# Designing a minibinder for a Streptomyces ATP-binding protein

A phenylalanine on a β-strand, with an aspartate two positions away, marks this site on an ATP-binding protein from Streptomyces. The starting design, a 71-residue minibinder, lays its own strand alongside.

Target sequence: MDTAIASTARPRTVHHLLPSGPRAAGEARRSAARTLALHPVRCPQETACDILLIASELATNAVRHALPPYALTISLDRGRAGICVSDGSLSLPRRGDGHGPDATRGRGLQIVRALGADLFVSRSPRGKQVIAVITWRDP

Starting binder: QYAYPFLAGVGLAIFQHFIDSDDPEEKEERAREALRRILEEYSRESPYYAEALEEFERGEVEITFFPPESQ

Co-folded model of the target and the binder:
């Protein structure tokens, strides 16, 4: 039964717990870099840089504005990447109208959106997740 | 247990190439459907995910899409 690894040549999804505080962004960036280096997915250099930046910005957003624990999940597929940062926050204002706490914390999220990424926020009794999806042309 | 980062990240990652749409409302619905499928699949072997699926079925999971910023 423990042979699921045998049916896939390489993992396409990586999980990494992030530290609290200022080290989170660097750890997120390094984890994203390792994931890109180890997986067979090809992406343009510019897109790879964007993925690293997204990981760093999402991690920064979480440790500045949300509650622990924090985790990074990166998923790679041909022509698409998902970068997700999870935290222990159960309830935050959903309004993104530029007034209130989310507006002041949205600078990093604005960067992610400006890079052309789709952004999803999921909230549940189990925590909050911020997911960025970025795409590129499959070679 | 710290399964919730795994749960949401895996669900969205597995189905994100099926959420390729120009319609924002469709993107939210597709993301929600992807999460439901993962919760249902894992719930068979894990009380943790069975409980999460029940929360999802009760409408206690919210998903909001924010489109890319255009120039």

All structures and binding outcomes here are computed, and none are measured. Each step makes substitutions in the binder's parent sequence, the best design so far, which is replaced only when a variant improves on it.

## Step 1

Problem: Would E55P+E69M be a predicted step backward?

Solution: Yes, modelled binding worsens. Binder E55, in the third helix, loses its salt bridge to target R126, and proline may also distort that helix. Binder M69, in the tail, keeps its backbone hydrogen bond to target R113 and reaches Q110, apparently without compensating.

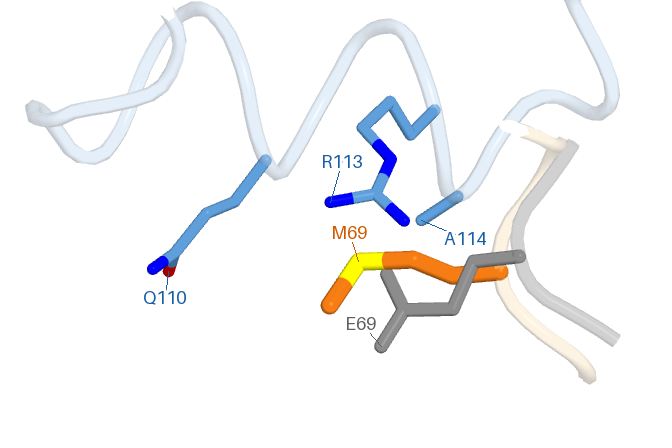
E69M near target Q110, R113 and A114, with the old side chain gray, the new one orange and target residues blue. In every panel, a dashed line is a polar contact in that particular model; the text follows the consensus of the predictions, so the two can differ.

## Step 2

Problem: In which direction does F6M+E51K+F65E push predicted binding?

Solution: Sharply downward. On the binder's strand, E65 replaces a ring lying against target D118 and F120, bringing like charges together at D118. Binder K51 gives up a salt bridge to target R126. Both changes plausibly outweigh binder M6's new contact with that arginine.

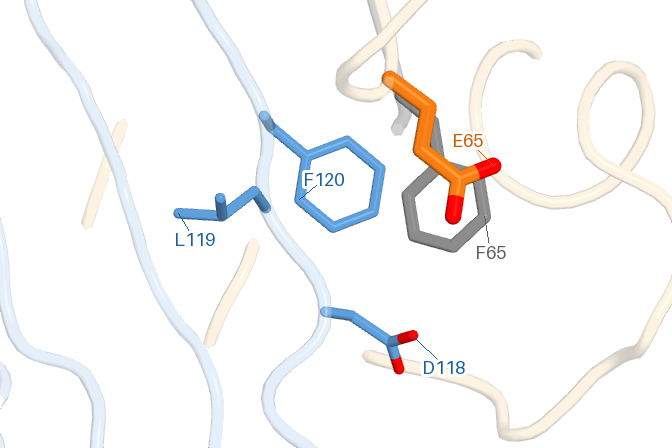
F65E beside target D118, L119 and F120.

## Step 3

Problem: Is modelled binding impaired by L12K+D20S+A31V?

Solution: Yes, impaired. Binder K12 and S20 make no lasting target contact, while V31, in the second helix, still meets target F120. Binder K27 loses its packing against target D118. The larger valine may crowd this patch, though its effect is not isolated.

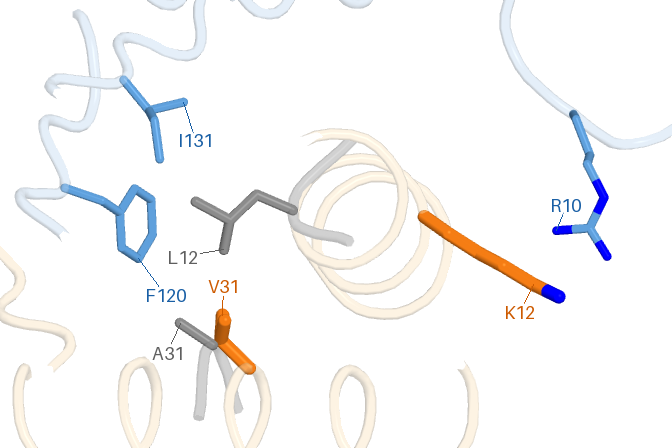
A31V and L12K with target R10, F120 and I131.

## Step 4

Problem: True or false: F6Y+E55A strengthens predicted binding.

Solution: False; it weakens. Binder position 6 has no stable target contact with either ring. Binder A55 still touches target P125 but cannot pair with R126, again suggesting that the acid matters.

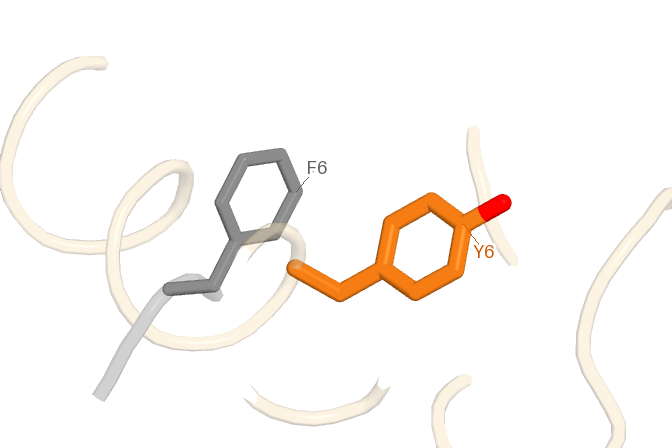
F6Y, with the old binder overlaid on the new pose and no target residue close enough to draw.

## Step 5

Problem: Is the P5M+E69R variant likely to gain or lose affinity?

Solution: Likely neither. Binder position 5 stays out of steady contact. Binder R69 adds a hydrogen bond to target Q110 and keeps the backbone bond to R113, which may explain why reversing the charge is tolerated.

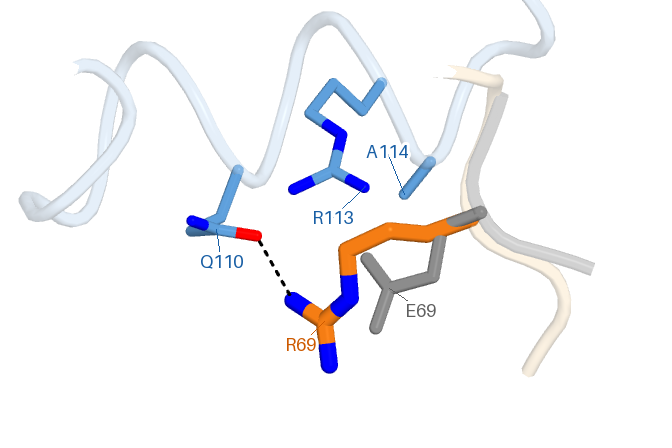
E69R near target Q110, R113 and A114.

## Step 6

Problem: Does H17K+K27L make this a weaker binder in the model?

Solution: Yes, much weaker, and the pose shifts. Binder K17, in the first helix, brings positive charge near target R80. Binder L27, in the second, loses both the salt bridge to target D118 and contact with F120. Repulsion and lost attraction probably combine.

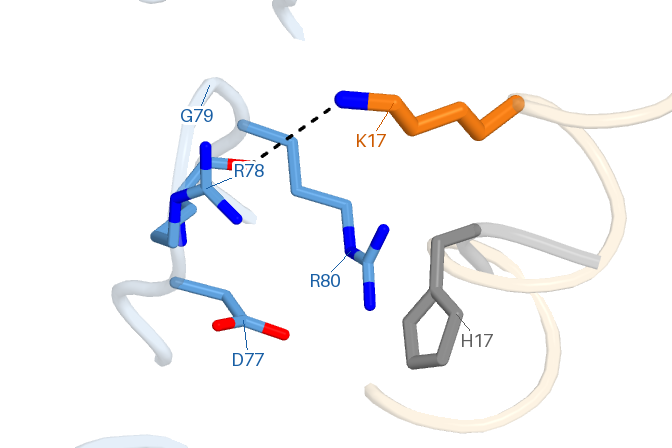
H17K near target D77, R78, G79 and R80.

## Step 7

Problem: Would G9I+S21V+K27L be a predicted step backward?

Solution: Yes, modelled binding worsens. Binder I9 and V21 find no lasting partner, while L27 only grazes target F120. Leucine cannot replace lysine's salt bridge to target D118, a likely cost here too.

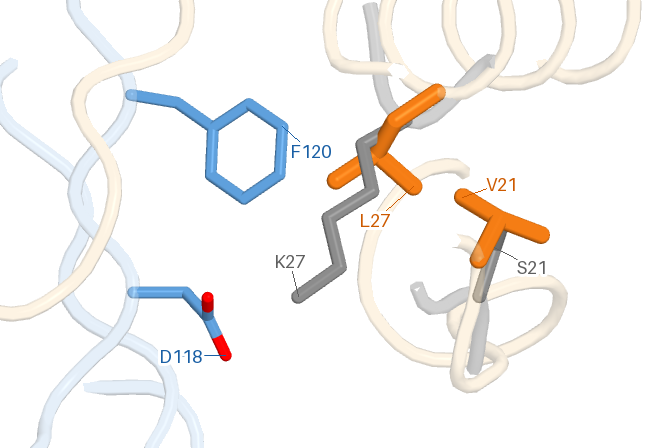
K27L and S21V with target D118 and F120.

## Step 8

Problem: In which direction does E62Q+E69Y push predicted binding?

Solution: Nowhere much. Binder Q62 loses the salt bridge to target R94 but keeps its strand pairing with R123. Binder Y69 hydrogen-bonds to target Q110 and lies against R113 and A114. Either both changes are minor or they cancel.

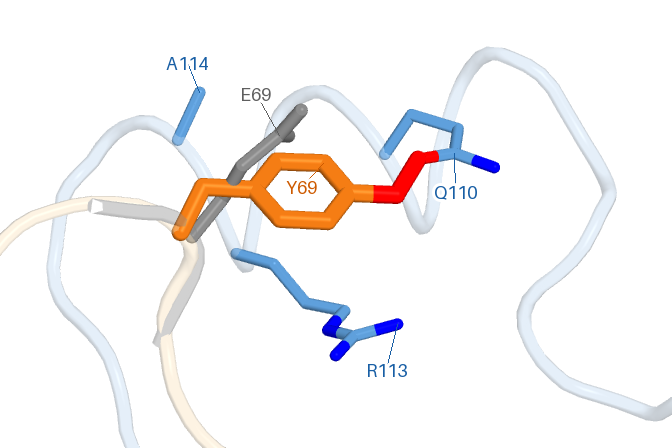
E69Y against target Q110, R113 and A114.

## Step 9

Problem: Is modelled binding impaired by Y48A+I63K+P68L?

Solution: Yes, severely, and no reliable complex emerges. In the parent sequence, binder Y48 rests against target R126, I63 sits on the pairing strand, and P68 fits against target G116, A117 and D118. Losing a ring, a hydrophobic side chain or proline's rigidity could each hurt, but new contacts cannot be read.

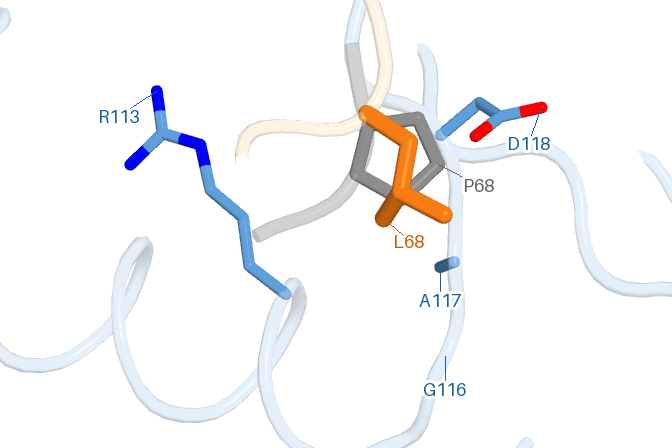
P68L near target R113, G116, A117 and D118.

## Step 10

Problem: True or false: L12K+E55Y+T64S strengthens predicted binding.

Solution: False; it weakens. Binder K12 has no steady partner, and S64 preserves the backbone bond to target V121. Binder Y55 touches target P125 and R126, but an uncharged ring appears to be a poor replacement for the salt bridge.

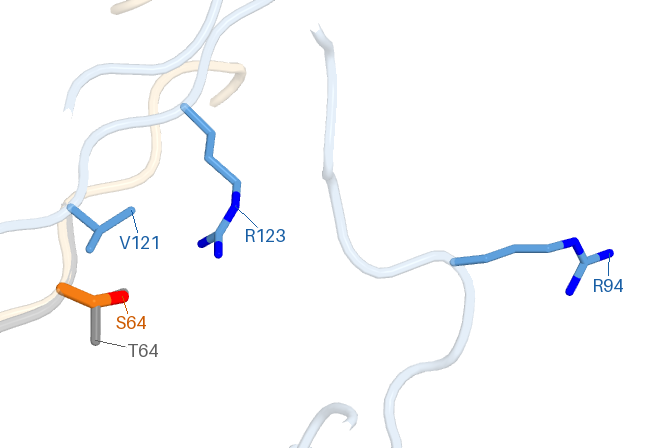
T64S near target R94, V121 and R123.

## Step 11

Problem: Is the T64I+F65Q+F66E variant likely to gain or lose affinity?

Solution: Likely to lose a great deal. The binder's strand keeps its backbone bonds to target V121 and L119, and Q65 even hydrogen-bonds to target D118. But two rings disappear, and binder E66 drops contact with target R113 while placing charge against hydrophobic L119 and V121. Strand pairing alone seems insufficient.

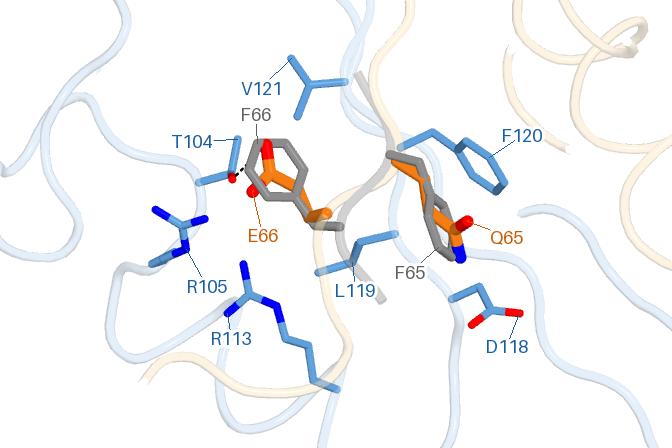
F66E and F65Q with target residues including R113, D118, L119, F120 and V121.

## Step 12

Problem: Does Y4I+Q16K+V61A make this a weaker binder in the model?

Solution: No, it is about unchanged. Binder position 4 trades target P69 for L17, position 16 still only brushes target R80, and A61 loosens contact with target S124. These contacts appear peripheral.

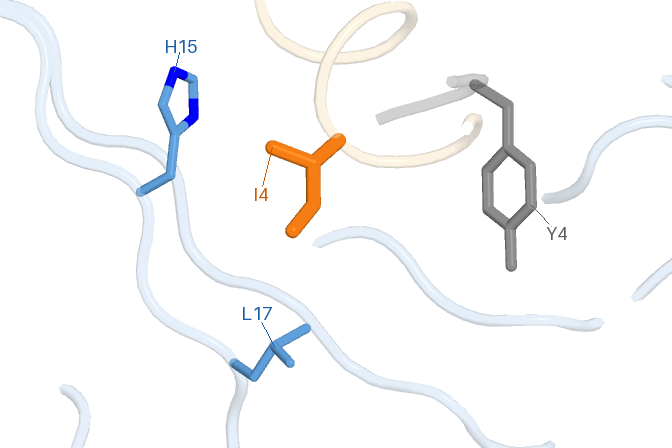
Y4I near target H15 and L17, with the old binder overlaid on the new pose.

## Step 13

Problem: Would Y4E+E57K+F65Y be a predicted step backward?

Solution: No, a step forward, and all three substitutions enter the parent sequence. Binder Y65 keeps a ring against target D118 and F120 while adding a hydrogen bond to D118. Glutamine offered that bond without the ring, so the combination may matter. Binder E4 moves from target P69 to H15, and K57 makes no stable contact; credit cannot be divided among the three.

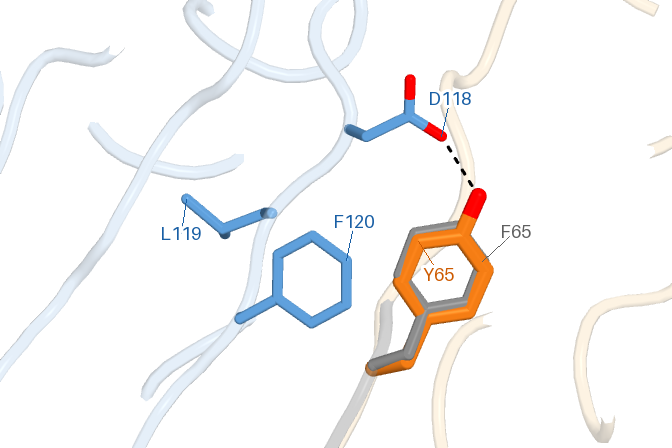
F65Y beside target D118, L119 and F120.

## Step 14

Problem: In which direction does Q1I+K27R push predicted binding?

Solution: Steeply downward. Binder I1 makes no lasting contact, and R27 retains the salt bridge to target D118, so local contacts do not explain the drop. Elsewhere, binder I14, F18 and I63 lose interactions with target I131, R80 and S122, respectively, perhaps because the bulkier arginine disturbs the fit.

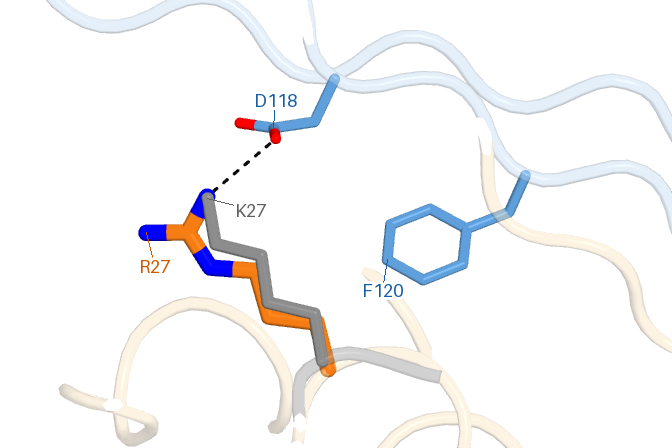
K27R beside target D118 and F120.

## Step 15

Problem: Is modelled binding impaired by E55W+T64F?

Solution: Yes, impaired. Binder F64 keeps its backbone bond and reaches target L92 and P101, while W55 lies against target P125 and R126. However, the R126 salt bridge goes, as do contacts with target S122 and S124. Added bulk apparently does not repay those losses.

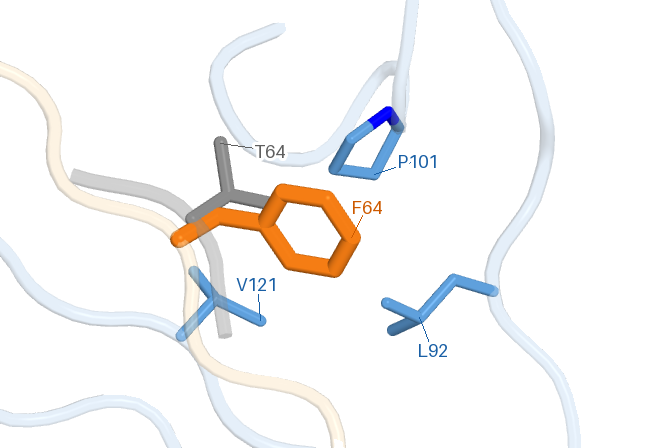
T64F with target L92, P101 and V121.

## Step 16

Problem: True or false: E55A+E60D strengthens predicted binding.

Solution: False; it weakens. Binder A55 loses hold of target P125 and R126, and the shorter D60, in the following loop, only skims P125. Shortening both side chains probably loosens the grip on this target loop.

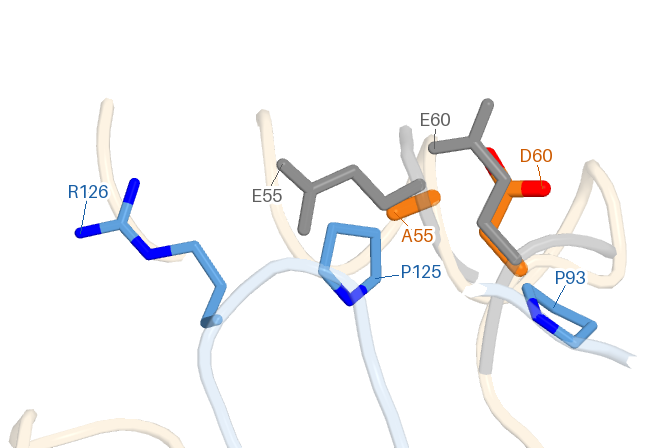
E60D and E55A near target P93, P125 and R126.

## Step 17

Problem: Is the L7D+L12K variant likely to gain or lose affinity?

Solution: Likely to gain, and both substitutions are kept. In the binder's first helix, D7 maintains contact with target S86 and Q129 and adds a hydrogen bond to S86, a polar partner that leucine cannot satisfy. Binder K12 settles against target T13, and F15 gains contact with target L76. L12K also appears in the weaker variants of steps 3 and 10, so its own contribution is uncertain.

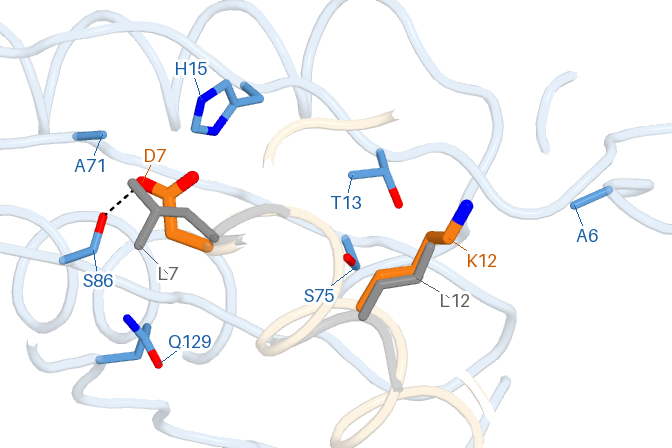
L7D and L12K with target residues including T13, H15, S75, S86 and Q129.

## What this target wants

The best design carries Y4E+L7D+L12K+E57K+F65Y. It is predicted to bind far better than the start, with a confidently modelled interface.

Final binder: QYAEPFDAGVGKAIFQHFIDSDDPEEKEERAREALRRILEEYSRESPYYAEALEEFKRGEVEITYFPPESQ

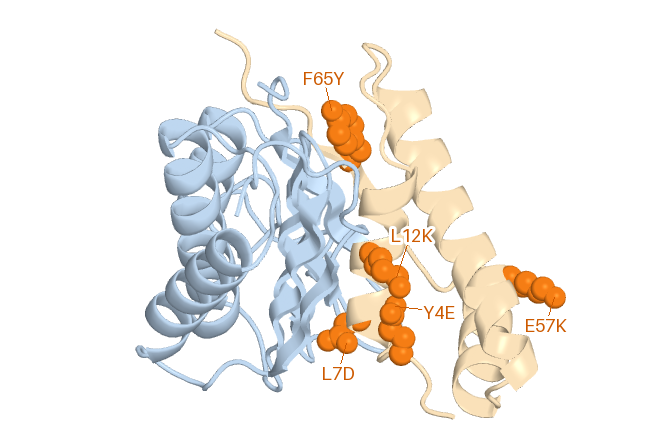
The final complex, with the target pale blue, the binder pale orange and side chains that differ from the start as orange spheres.

The predictions favor a binder strand paired with target L119, V121 and R123 and backed by aromatic side chains. Binder Y65 supplies a ring for target F120 and a hydroxyl for D118, while F66 covers target L119 and V121. In the binder's tail, P68 fits against target G116 and A117, and position 69 tolerates varied side chains.

Around the strand, the models favor lysine at binder 27 for target D118 and glutamate at binder 55 for target R126; every variant replacing either is predicted to be weaker, though always alongside other substitutions. The binder's first helix offers hydrophobic I14 and F15 to the target's sheet, with F18 just beyond and polar D7 meeting target S86.

The predictions argue against like charges near target D118 or R80, stripping the rings from binder positions 65 and 66, and trading the salt bridge at binder 55 for bulk.